A tryptophan near the C-terminus of SctB, a bacterial type III secretion protein, sits in a loop beside a helical surface that mixes acidic and hydrophobic side chains. This site is the target for a 116-residue nanobody. All structures and binding effects here are computed, not measured.

Target sequence: MQTLLNHLASRLGQKPFVSDRQGHYHLHIDNYNLFFRQQGTELVLSSPLSWRHNPKDPSGAELLKTLLQQVTRWGRHAPHALTLDESENLILEARLNLDSLDVQILEQMLTLHVDLLEQVMALLSETQSAPQWKQAIWQP

Starting nanobody: QLQLVESGGGLVQAGGSLRLSCTASGSVRKMGWFRQGPGKEREFVAVIYTGTGATYYVDSVKGRFTISRDNAKNTLYLQMNSLKSEDTAVYYCAARGLLRSDSNYWGKGTRVTVSS

In silico complex, binder last:
């Protein structure tokens, strides 16, 4: 994993990644935080979202259903999934097999990850009205 | 550094069509078009995400404009149909890279004039 992350840092024009005390690596792209960890033979790429599911709120359940449908449509051929952690926090996560992973594939998966994060966050910011994609808009 | 080169602007009659092109010199995570009309602020027109392929448009062009991308040529297109006088503007290609990106990258712009 270290050689792969060194290549990624070079391609991103960044200093080498430094792991935290748990051996996890951090990456910040735009307004999004991405985390890498190794789990067995897999690289786990994850991003917690600033949204916590309340199972007693029916509007939250409908929003979660909408998000799951949209991520499936956008990432149909990708390893990304939305999950809930033990505290009901929404997480976007992908598991990548290290044996078949090179820096080009990793960069493609990061691009998809950031795209999915941006689109999910746009939907979350419009929770009070039906989304019409007006808020997935780039500001100059 | 990422460079964006636009082409395809010109003079066209109302109801006509134009296709704008923009070629990127490197990898991008999203590309799009902005426009600036006379005496107006630069406004968002359309975006395409290179990962998901998702597209979004400002309401005023929805159904008339189509954004697309040729991955092999790293080229962004904007097909503009049923053009109106209010579409008159300088059109700017924009991108955000995954690599070495703190801000938007901009092209120099291409002028579109819609005459009645």
């Amino acid at each position: 994993m270290q050689t792969l992350l060194n290549h990624l840092a070079s391609r991103l024009g960044q200093k080498p990644f430094v792991s935290d005390r748990q051996g996890h690596y951090h990456l910040h792209i735009d307004n999004y935080n991405l985390f890498f960890r190794q789990q067995g033979t897999e690289l786990v790429l994850s991003s917690p979202l600033s949204w916590r599911h309340n199972p007693k709120d029916p509007s939250g359940a409908e929003l979660l259903k909408t998000l799951l449908q949209q991520v499936t449509r956008w990432g149909r051929h990708a390893p990304h999934a939305l999950t809930l952690d033990e505290s009901e926090n929404l997480i976007l996560e992908a598991r990548l097999n290290l044996d078949s992973l090179d820096v080009q594939i990793l960069e493609q998966m990061l691009t998809l990850h950031v795209d999915l994060l941006e689109q999910v966050m746009a939907l979350l910011s419009e929770t009070q009205s039906a989304p019409q994609w007006k808020q997935a808009i780039w500001q100059p | 550094q990422l460079q964006l080169v636009e082409s395809g602007g010109g003079l066209v009659q109302a109801g006509g069509s134009l296709r704008l092109s923009c070629t990127a010199s490197g990898s991008v995570r999203k590309m799009g078009w902005f426009r600036q009309g006379p005496g107006k602020e630069r406004e968002f027109v359309a975006v395409i995400y290179t990962g998901t392929g998702a597209t979004y448009y400002v309401d005023s062009v929805k159904g008339r404009f189509t954004i697309s991308r040729d991955n092999a040529k790293n080229t962004l297109y904007l097909q503009m149909n049923s053009l109106k006088s209010e579409d008159t503007a300088v059109y700017y290609c924009a991108a955000r890279g995954l690599l070495r990106s703190d801000s938007n990258y901009w092209g120099k712009g291409t002028r579109v004039t819609v005459s009645s």

Numbering runs sequentially along each chain, not by an antibody scheme. Initially, the binder's Phe34, Val47, Ala94 and Arg96 help surround target Trp138, while its Arg29, Lys30 and Tyr49 engage target Glu118. Each design is built from the best so far, the incumbent, and compared with it.

Q: Does Arg100→His gain or lose affinity?

A: Neither, by prediction. In the binder's CDR3 loop, Arg100 has no stable partner, and histidine only grazes target Leu12 and Gly13. The starting design remains the incumbent.

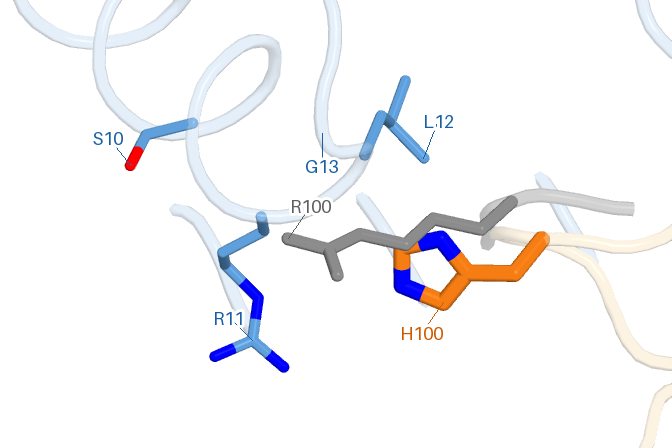
Arg100→His near target Arg11, Leu12 and Gly13, with the old side chain gray, the new one orange and target residues blue. Throughout, dashed lines are the polar contacts of just the one model drawn; the text goes by what most predictions agree on, which may be fewer bonds.

Q: Should Thr52→His count as a gain-of-binding mutation?

A: No, predicted binding falls. In CDR2, Thr52 rests against target Leu116 and hydrogen-bonds to Gln119 and, through the backbone, Asp115. Histidine touches Asp115 and Leu116 but makes neither bond, which probably explains the loss.

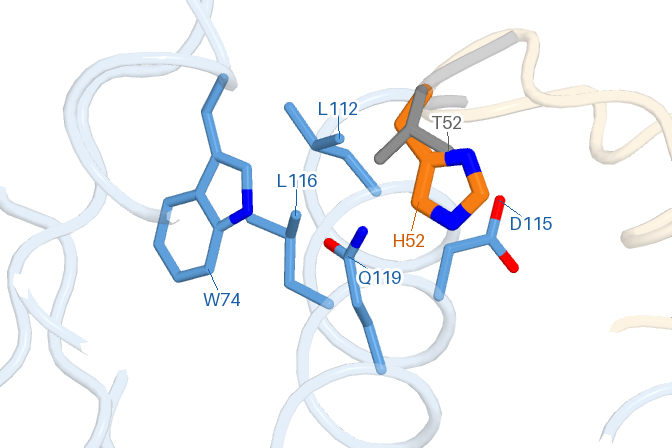
Thr52→His beside target Asp115, Leu116 and Gln119.

Q: Is Arg29→Lys + Arg100→Tyr predicted to strengthen or weaken binding?

A: To weaken it greatly. Arg29, in CDR1, forms salt bridges with target Asp30 and Glu118, and the shorter lysine may not span them. But this design has no reliable pose, and neither mutation can be blamed alone.

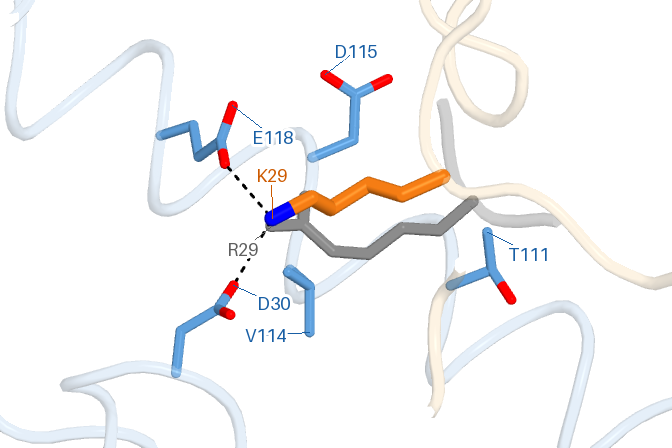
Arg29→Lys with target Asp30, Val114 and Glu118.

Q: Is Val47→Trp + Tyr49→Lys + Leu99→Lys likely to strengthen binding?

A: No, it is expected to weaken it. The binder's Trp47 still meets target Trp138, and Lys49 replaces a hydrogen bond to target Glu118 with a salt bridge. However, Lys99 gives up leucine's packing against target Leu12, the pose moves, and binder Lys30 loses its own bridge to Glu118.

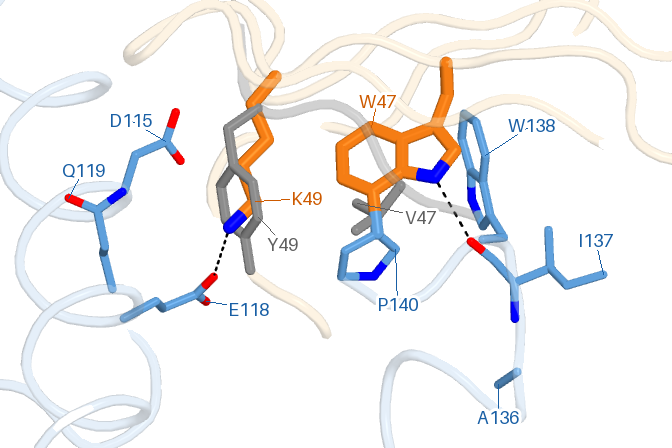
Tyr49→Lys + Val47→Trp with target Asp115, Glu118 and Trp138.

Q: Could Gly32→Tyr + Tyr49→Asn cost the binder some grip?

A: Yes, the modelled grip loosens. Tyr32 reaches target Ala136 and Ile137, while Asn49 hydrogen-bonds to target Asp115 instead of Glu118. The binder shifts, and its Lys30 and Val47 leave target Trp138, perhaps because the added ring crowds that loop.

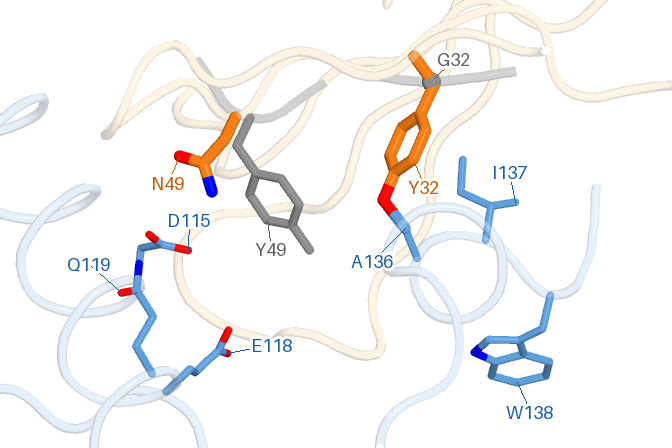
Tyr49→Asn + Gly32→Tyr with target Asp115, Ala136, Ile137 and Trp138.

Q: Does Tyr56→Leu raise or lower affinity?

A: Predicted affinity holds level. Just past CDR2, Tyr56 hydrogen-bonds to target Gln119 and leans on Trp133, whereas leucine contacts target Ile137. The hydrogen bond seems dispensable, and the incumbent stays.

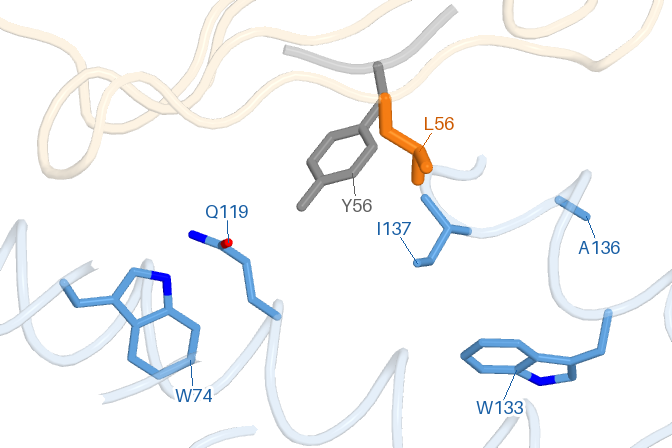
Tyr56→Leu among target Gln119, Trp133 and Ile137.

Q: Should Tyr49→His + Asn104→Ser be considered a gain-of-binding design?

A: No, it loses computed binding. Each smaller side chain gives up packing and a hydrogen bond: His49 merely brushes target Asp115 and Glu118, and Ser104 scarcely reaches target Trp138. The pose also moves, and either mutation could be responsible.

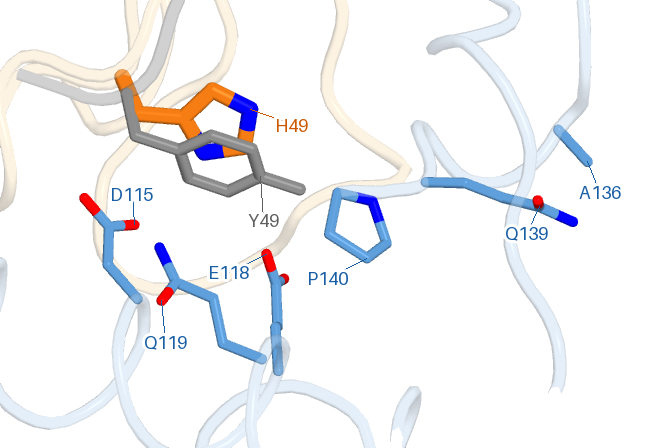
Tyr49→His facing target Asp115, Glu118 and Gln119.

Q: Is Gly51→Gln + Arg100→Pro predicted to strengthen or weaken binding?

A: To strengthen it, making this the new incumbent. Gln51 trades glycine's backbone hydrogen bond to target Asp115 for packing against Leu112. Pro100 settles on target Ile29, and binder Arg29 adds a salt bridge to Asp115. Covering more hydrophobic surface may help, though the mutations cannot be credited separately.

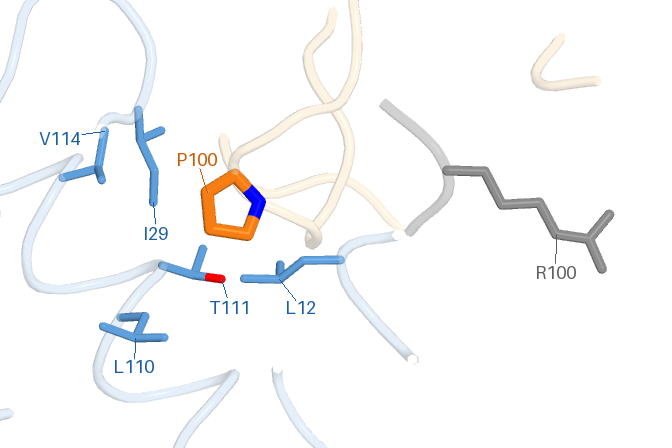
Arg100→Pro near target Leu12 and Ile29, with the old binder laid onto the new pose.

Q: Is Val47→Trp + Tyr49→Gln + Arg96→Asn likely to improve binding?

A: No, the prediction is far worse. In the incumbent, Val47 touches target Trp138, Tyr49 hydrogen-bonds to target Glu118, and Arg96 pairs with target Asp30. Changing them together leaves no trustworthy pose from which to identify the cause.

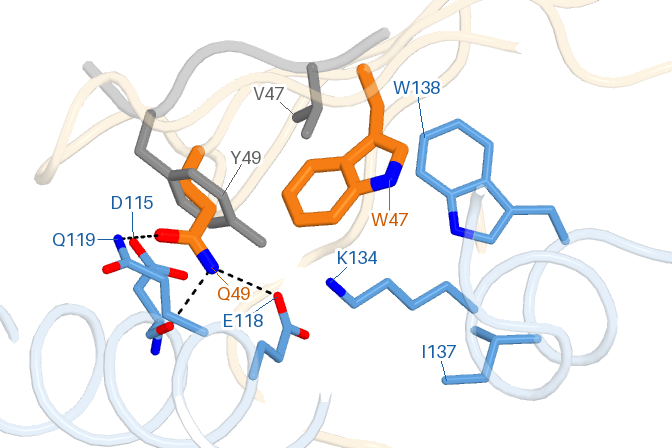
Tyr49→Gln + Val47→Trp with target Glu118, Ile137 and Trp138.

Q: Could Pro100→Tyr loosen the binder's hold?

A: No, the predicted hold tightens, and Tyr100 joins Gln51 in the incumbent. Proline's contact with target Ile29 gives way to an aromatic ring against Leu12. Meanwhile, binder Leu99 picks up target Ile29 and Leu110, so part of the benefit may be indirect.

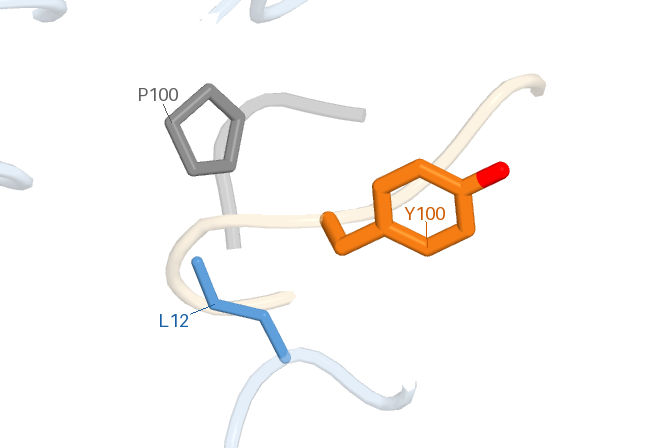
Pro100→Tyr beside target Leu12, with the old binder laid onto the new pose.

Q: Does Tyr56→His gain or lose affinity against the incumbent?

A: Neither, as modelled, so tyrosine stays. Histidine keeps the contact with target Ile137 and drops the hydrogen bond to Gln119, again suggesting that this bond adds little.

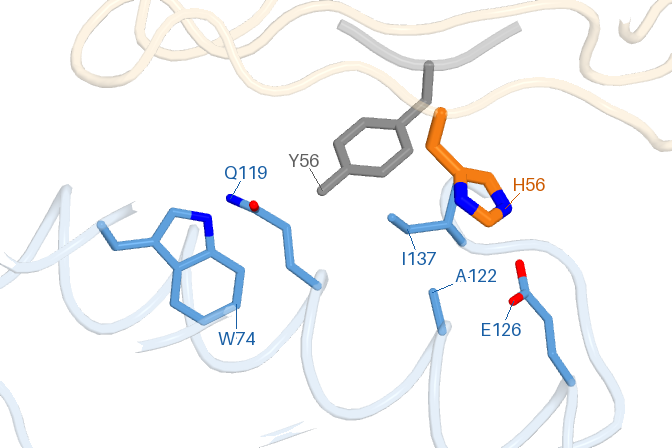
Tyr56→His near target Gln119 and Ile137.

Q: Should Leu98→Ile + Tyr100→Ala count as a gain in binding?

A: No, it is predicted to be neutral and is not kept. Either side chain at binder position 98 only skims target Thr111. Alanine loses tyrosine's packing against target Leu12, and the contacts do not explain why that costs so little.

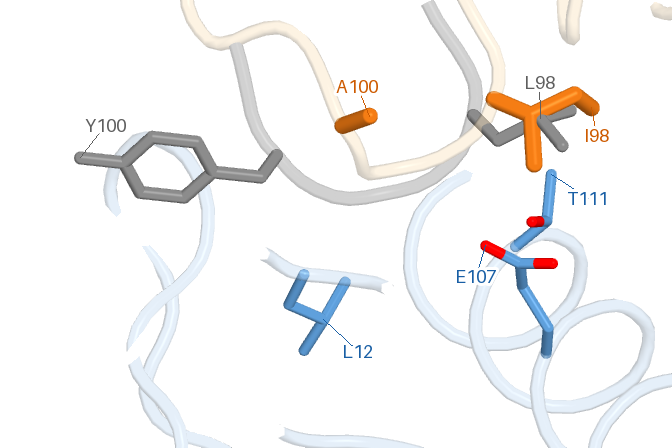
Tyr100→Ala + Leu98→Ile with target Leu12, Glu107 and Thr111.

Q: Is Tyr56→Lys + Tyr100→Pro + Ser101→Phe predicted to strengthen or weaken binding?

A: To weaken it sharply. Lys56 swaps the bond to target Gln119 for a salt bridge with Glu126. Phe101, unlike the loosely engaged serine, covers target Leu12, Ile29, Thr111 and Val114. Yet Pro100 finds no lasting partner and binder Leu99 loses target Ile29, so phenylalanine may be displacing useful packing.

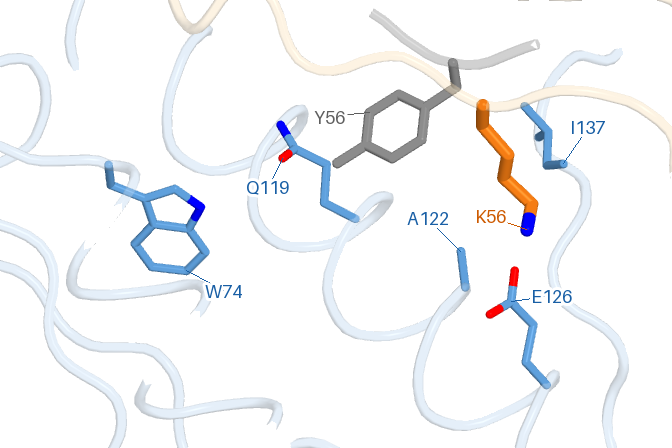
Tyr56→Lys near target Gln119, Ala122 and Glu126.

Q: Is Leu99→Lys alone likely to strengthen binding?

A: No, predicted binding drops steeply. Leu99 nestles among target Leu12, Ile29, Glu107, Leu110 and Thr111, while lysine makes no persistent contact. This largely hydrophobic patch probably cannot repay the cost of stripping water from a charged amine.

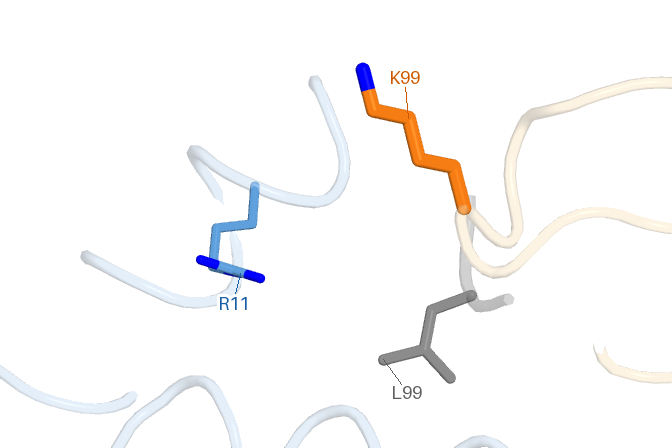
Leu99→Lys near target Arg11, with the old binder laid onto the new pose.

Q: Could Arg29→Leu + Leu99→Ile + Tyr100→Pro cost the binder some grip?

A: No, the computed grip tightens, and all the mutations are kept. Leu29 gives up salt bridges to target Asp30, Asp115 and Glu118, and lies against Thr111, Val114 and Asp115. Ile99 leaves the hydrophobic patch to touch target Arg11 and Glu107, while Pro100 only grazes target Arg11 and Leu12. Binder Tyr49 regains packing against target Glu118, and Gln51 makes a backbone hydrogen bond to target Asp115. A closer fit along this helix may outweigh the losses, but no single mutation earns the credit.

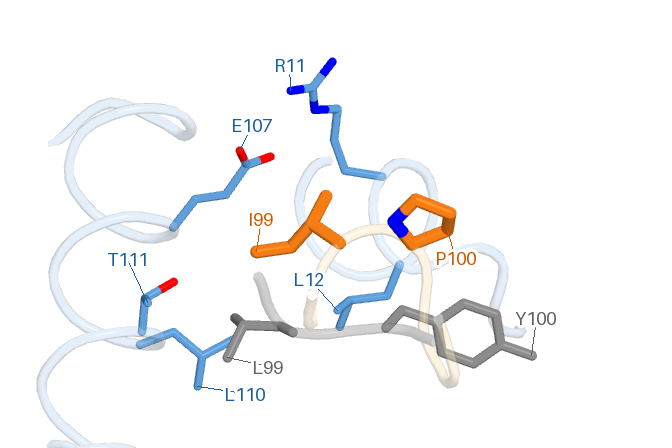
Leu99→Ile + Tyr100→Pro near target Arg11, Leu12 and Glu107, with the old binder laid onto the new pose.

That design is the best overall, differing from the start by Arg29→Leu + Gly51→Gln + Leu99→Ile + Arg100→Pro. It is predicted to bind far better than the starting nanobody, with a confidently modelled interface.

Final nanobody: QLQLVESGGGLVQAGGSLRLSCTASGSVLKMGWFRQGPGKEREFVAVIYTQTGATYYVDSVKGRFTISRDNAKNTLYLQMNSLKSEDTAVYYCAARGLIPSDSNYWGKGTRVTVSS

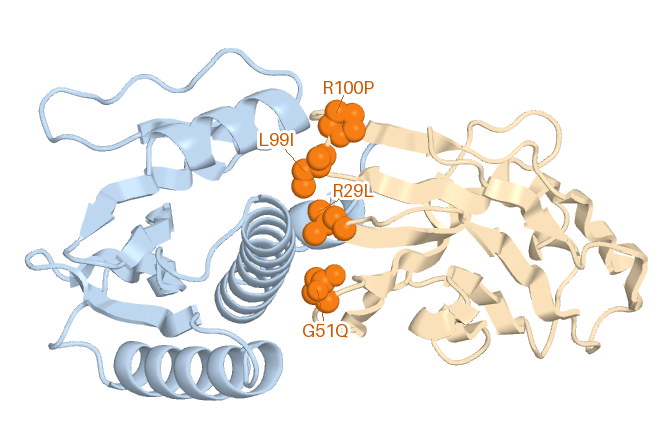
The final complex, with the target pale blue, the binder pale orange and the side chains that differ from the start as orange spheres.

So what does SctB want from a binder? The predictions favor an enclosure for target Trp138, built from binder Lys30, Phe34, Val47, Ala94 and Arg96, with Phe34 and Trp106 also covering target Pro140. The long basic side chains do double duty, as Lys30 pairs with target Glu118 and Arg96 with target Asp30.

Along the target helix around Asp115, they favor binder Tyr49 and Thr52, which combine packing with hydrogen bonds. Every design replacing Tyr49 fares worse, although each carries other mutations too. Binder Leu29 and Gln51 suit this helix in the combinations tried, and position 99 does best with a branched hydrophobic side chain. Position 56 tolerates leucine or histidine, while the preference at 100 appears to depend on the rest of the design.

The clearest things to avoid in the binder are lysine at 99 and histidine at 52. Large aromatic residues at 32, 47 and 101 also deserve caution: they make plausible contacts, yet appear only in combinations predicted to bind more weakly.